A glycine, with no side chain to cover it, leaves a shallow dip in one helix of our target, an anti-sigma factor antagonist from Geminocystaceae. The starting design, a 77-residue minibinder, lies across that dip.

Target sequence: MLSKVKVIRPDGMLDANKAVVFRQQIKDLVSEGINLILIDLKKVNFMDSSGLGALVLALKMVREKGGRLFLMSLNDQVKMLFELTNTGHLFEIINDKSELEEKLKS

Starting binder: MSLKEIFEKKDAKEVAEYIEKEYNSEKAKAFIRLFLAAMNEEKELLEKKGTGEEEAEEELRELRLDWYDIFILIFEN

Backbone model:
Amino acid sequence: MLSKVKVIRPDGMLDANKAVVFRQQIKDLVSEGINLILIDLKKVNFMDSSGLGALVLALKMVREKGGRLFLMSLNDQVKMLFELTNTGHLFEIINDKSELEEKLKS
Amino acid sequence: MSLKEIFEKKDAKEVAEYIEKEYNSEKAKAFIRLFLAAMNEEKELLEKKGTGEEEAEEELRELRLDWYDIFILIFEN
Repeated sequence: MLSKVKVIRPDGMLDANKAVVFRQQIKDLVSEGINLILIDLKKVNFMDSSGLGALVLALKMVREKGGRLFLMSLNDQVKMLFELTNTGHLFEIINDKSELEEKLKS
Repeated sequence: MSLKEIFEKKDAKEVAEYIEKEYNSEKAKAFIRLFLAAMNEEKELLEKKGTGEEEAEEELRELRLDWYDIFILIFEN
């Protein structure tokens, strides 16, 4: 089950440039039939409006195909952005990859 | 004109003004700030790349429609 989950690990600033690449990456994965995606934000040190928009669009694209998208490793800046924009509740946020195995059993 | 048509056919400022007027809430104000920032960031990226005017307009239109989808996810869920 976990071997069917695609893990994506963006790094640095998730800004307008990275958002373009990220959106295309998600679109490609979904078109290939990948329906379980984990975004590991451990290496993301900053996220702006374009980055947040890309995450929400990724969520939409995955959900439209009946899949699930998970986030993990949010730093304080990313958490603050989610709070300010009231978008955090849209996402399934996990603490580590092992938690994912439990969520997928339901 | 439907909300989707407004996102598609109006520029970012006009979309923001419509949303502020129609929804008049802190949640809508937060969305508008995020939306305008993202649209400006994309516009600047397209200018740096030397993207032609027609192509840039199409890219921005597509981004506005993406943000319509974001609006729906935030406000109707």

Every structure and binding outcome here is computed, and none is measured. The binder's fourth helix covers the glycine, target G53, along with nearby V56 and L57, while its third helix meets target D48, S49 and S50. Each mutant is built on and compared with the baseline, the best design so far.

## Mutant 1

Problem: What does L34→K + L45→V + D66→F do to recognition of the target?

Solution: Predicted recognition suffers. In the baseline, binder L34 rests against target S49, L52 and T85, binder L45 against target N17, and binder D66 against target L57. The mutant has no reliable docked arrangement. Burying a lysine may be costly, but any of the three substitutions could be responsible.

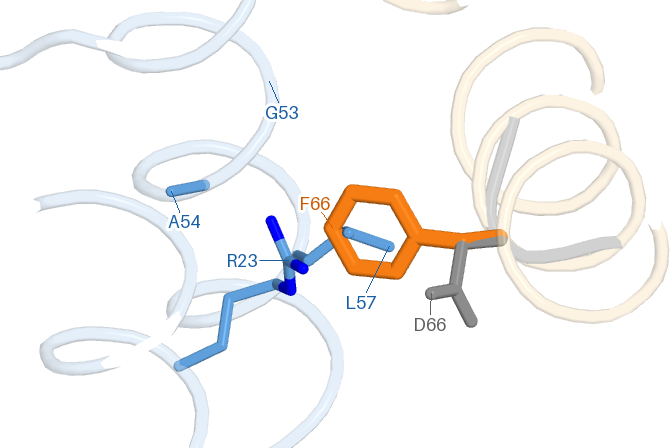
D66→F overlaid on the baseline's pose near target G53 and L57, with the old side chain gray, the new one orange and target residues blue. Dashes in these pictures mark polar contacts in a single prediction; the text follows the consensus of the predictions, so the two can differ.

## Mutant 2

Problem: Say whether L45→R + D69→R + I74→E raises binding.

Solution: It doesn't; predicted binding falls. Binder D69 originally forms a salt bridge with target K60, and binder I74 leans on target T87. Arginine could repel that lysine, though with three substitutions and an uncertain pose, this is only an inference.

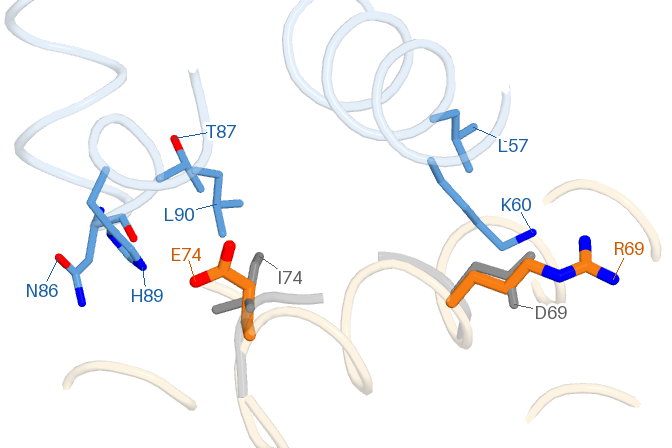
D69→R + I74→E overlaid on the baseline's pose near target K60 and T87.

## Mutant 3

Problem: How does I70→V alter recognition?

Solution: Predicted recognition worsens. Binder I70 fits against target G53, V56 and L57, whereas the valine mutant cannot be placed with confidence. Valine is one carbon smaller and may not reach into the dip at the glycine.

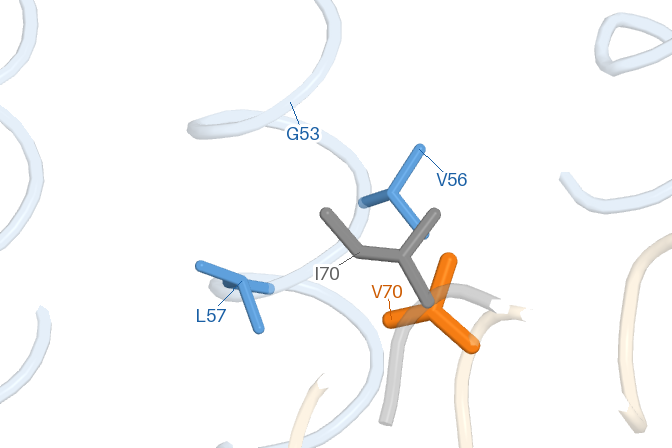
I70→V beside target G53, V56 and L57.

## Mutant 4

Problem: True or false: L45→F + D66→Q + L73→D would outperform the baseline.

Solution: False, it is predicted to underperform. Binder L73 normally touches target V56, and a charged aspartate is a plausible misfit beside that nonpolar side chain. No dependable pose emerges, however, and the other substitutions may share the blame.

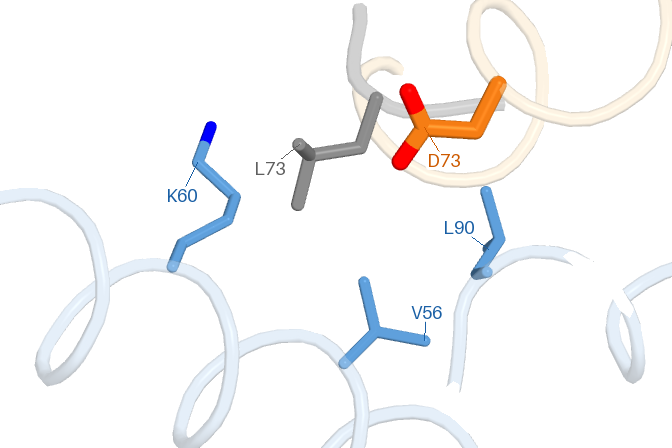
L73→D with target V56, K60 and L90.

## Mutant 5

Problem: True or false: E41→Q would boost affinity.

Solution: False; computed affinity goes down. Binder E41 hydrogen-bonds to target S50 while sitting close to the like-charged target D48. Glutamine should relieve that repulsion and can still hydrogen-bond, yet the binder's placement becomes uncertain. The contacts don't explain this loss.

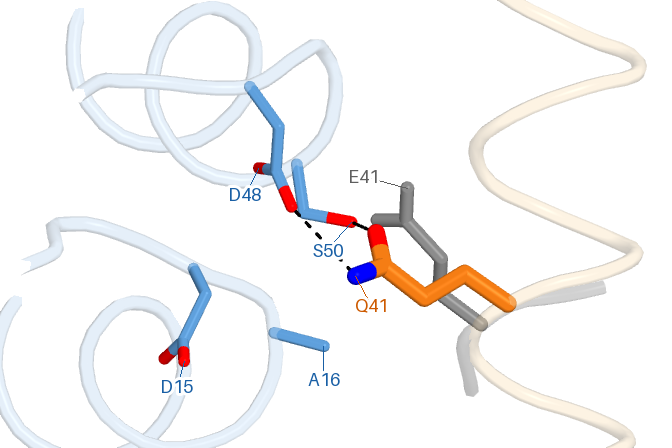
E41→Q near target D48 and S50.

## Mutant 6

Problem: Does I70→M strengthen the binder's hold?

Solution: No, modelled binding gets weaker. The fit of binder I70 against target G53, V56 and L57 gives way to an unresolved pose. Methionine is also nonpolar, but longer and unbranched, which suggests that shape matters here.

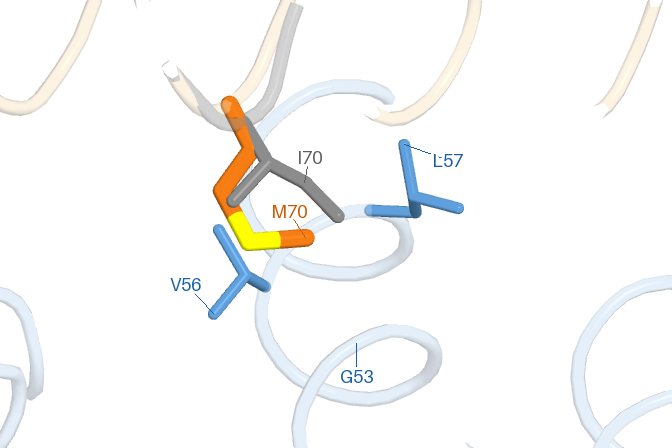
I70→M superimposed on the baseline's pose beside target G53, V56 and L57.

## Mutant 7

Problem: What effect does E41→K have on recognition?

Solution: Predicted recognition looks essentially the same, so the starting design remains the baseline. The lysine loses the hydrogen bond to target S50 and only grazes A16, D48 and S50. Meanwhile, binder A38 trades its packing against target S49 for a backbone hydrogen bond. That bond and the relief of charge repulsion may offset the loss.

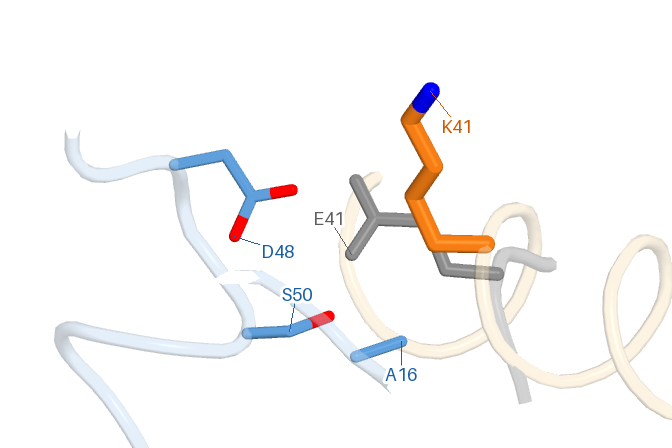
E41→K with target A16, D48 and S50.

## Mutant 8

Problem: Say whether L73→F raises binding.

Solution: It does, by a large predicted margin, and L73→F joins the baseline. Where leucine meets only target V56, the phenylalanine ring reaches V56, L59, K60 and R63. Lysine and arginine have hydrocarbon stems beneath their charged tips, so this patch probably suits a broad nonpolar ring.

Elsewhere, binder E41 gains packing against target S49 and a hydrogen bond to its backbone. Binder D69 loses its salt bridge with target K60, apparently an affordable price.

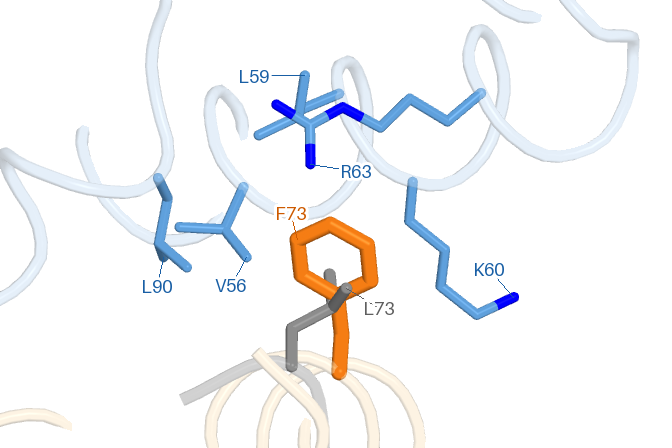
L73→F among target V56, L59, K60, R63 and L90.

## Mutant 9

Problem: With F73 in the binder, how does I70→V alter recognition?

Solution: Predicted recognition worsens again. This time the contacts offer a likely reason: valine keeps target V56 and L57 but loses G53. Because glycine has no side chain to offer, the binder must supply all the reach.

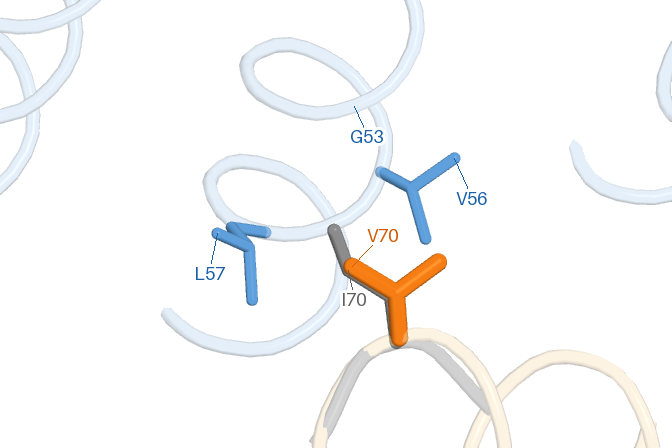
I70→V facing target G53, V56 and L57.

## Mutant 10

Problem: True or false: A30→T + E41→A + L45→Y would beat the baseline.

Solution: False, it is predicted to fall far behind. Binder position 30 still touches target T85, but alanine at 41 gives up the hydrogen bonds to target S49 and S50. Tyrosine at 45 keeps target N17 while losing A16, which leucine reaches in this baseline. The missing hydrogen bonds may contribute, although E41→K earlier shed one without penalty.

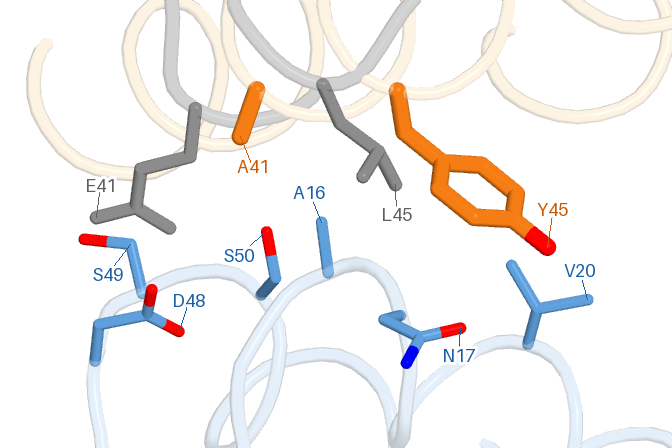
E41→A + L45→Y near target A16, N17, D48, S49 and S50.

## Mutant 11

Problem: True or false: A37→Y would increase affinity.

Solution: False; computed affinity drops sharply. Alanine merely brushes target S49, while tyrosine presses against D48 and S49. In exchange, binder E41 loses its packing with target D48 and its bond to the S49 backbone, and binder A30 loses target T85. The bulky ring seems to make its contacts by displacing others.

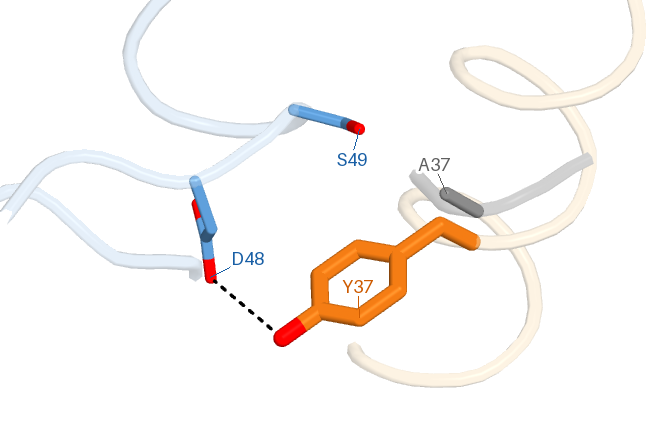
A37→Y beside target D48 and S49.

## Mutant 12

Problem: Does L34→F + E57→K + I70→V tighten the binder's grip?

Solution: No, predicted binding weakens. Phenylalanine at binder 34 retains target S49 and T85 but loses L52, and valine at 70 again misses target G53. Binder position 57 makes no lasting contact either way. Since I70→V hurts on its own, this says little about the other two.

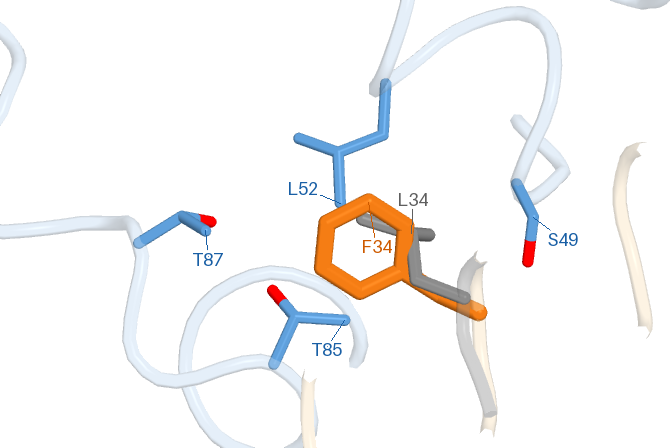
L34→F with target S49, L52, T85 and T87.

## Mutant 13

Problem: How well does the binder recognise the target after I74→Q?

Solution: Predicted recognition suffers. In this baseline, binder I74 lightly touches target V56, T87 and L90. Glutamine skims T85, N86, T87 and L90 instead. A polar amide may suit this partly nonpolar edge less well, but such faint contacts are thin evidence.

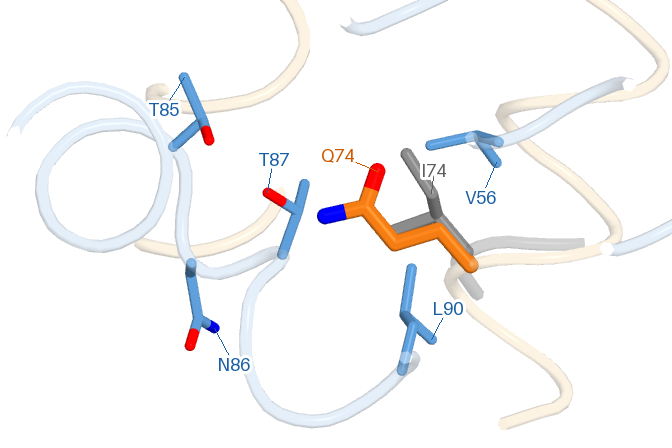
I74→Q near target V56, T85, N86, T87 and L90.

## Mutant 14

Problem: Say whether A30→K + L34→M + E42→F raises binding.

Solution: It does in the prediction, and all three substitutions enter the baseline. Binder K30 touches target T85, as alanine did. Binder M34 keeps target L52 and T85 but lets go of S49, and binder F42 brushes target A16 and V20, where glutamate brushed only A16. Binder E41 also loses its packing and hydrogen bond with target S49.

Swapping an acid for a ring near nonpolar residues might help, but the contacts show no clear cause, and no single substitution can take the credit.

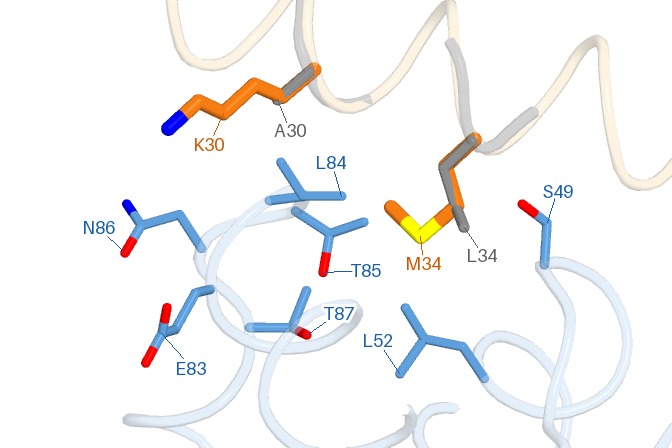
A30→K + L34→M with target S49, L52, E83 and T85.

## Mutant 15

Problem: How does M34→Y + A38→I + E41→K change recognition?

Solution: Predicted recognition worsens greatly, and no trustworthy pose remains. In the baseline, binder M34 lies against target L52 and T85, and binder A38 against target S49. Larger side chains may crowd this close approach. E41→K was neutral in the starting design, but need not be here.

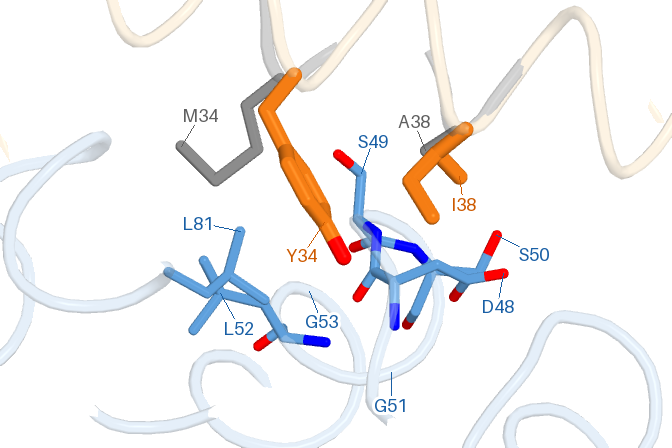
M34→Y + A38→I overlaid on the baseline's pose near target D48, S49, S50 and L52.

## Mutant 16

Problem: True or false: A37→Q + E41→R + I70→L would outperform the baseline.

Solution: False, it is expected to do far worse. The substitutions enlarge binder A37 beside target S49, replace the glutamate that bonds to target S50, and reshape the side chain over target G53. Each could disturb the fit, and the mutant's placement is too uncertain to say which does.

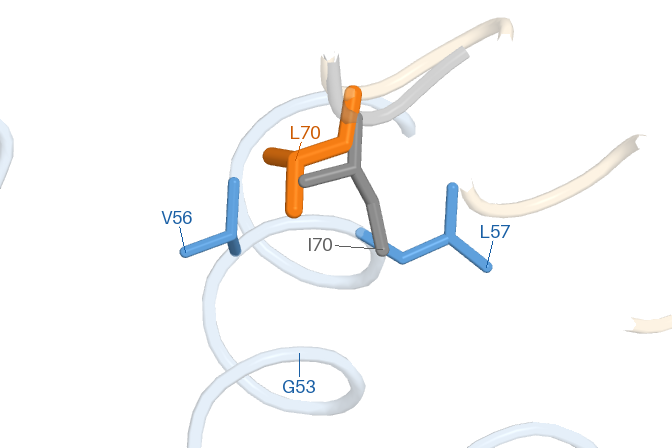
I70→L superimposed on the baseline's pose beside target G53, V56 and L57.

## What the target wants

The best design carries A30→K + L34→M + E42→F + L73→F. It is predicted to bind far better than the start, with a confidently modelled interface.

Final binder: MSLKEIFEKKDAKEVAEYIEKEYNSEKAKKFIRMFLAAMNEFKELLEKKGTGEEEAEEELRELRLDWYDIFIFIFEN

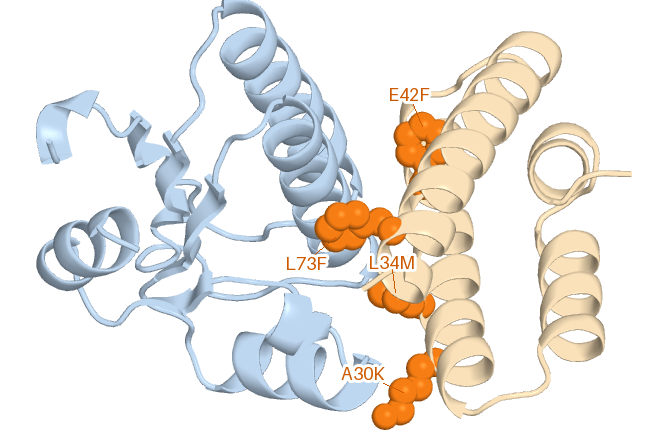
The final complex, with the target pale blue, the binder pale orange and the side chains that differ from the start as orange spheres.

On the binder's fourth helix, the predictions favor nonpolar side chains of particular shapes. Phenylalanine at 73 gives the clearest gain, and in the final design it spans target V56, L59, K60, R63 and L90. Isoleucine at 70 covers target G53 alongside binder W67, and does better than valine or methionine. Isoleucine also beats glutamine at 74. Nearby, binder D66 forms a salt bridge with target R23, though its contribution is never isolated.

On the third helix, the predictions favor keeping alanine at 37, and probably at 38, where the binder passes close to target S49. Binder E41 hydrogen-bonds to target S50 and does better than glutamine, although lysine ties with it in the starting design. Binder K30, M34 and F42 are favored as a set, with M34 against target L52 and T85. Binder L45 stays against target A16 and N17, but its alternatives appear only in combinations.

The predictions argue against adding bulk beside target S49, shortening or reshaping the side chain over target G53 and, more tentatively, placing charges against target L52 or V56.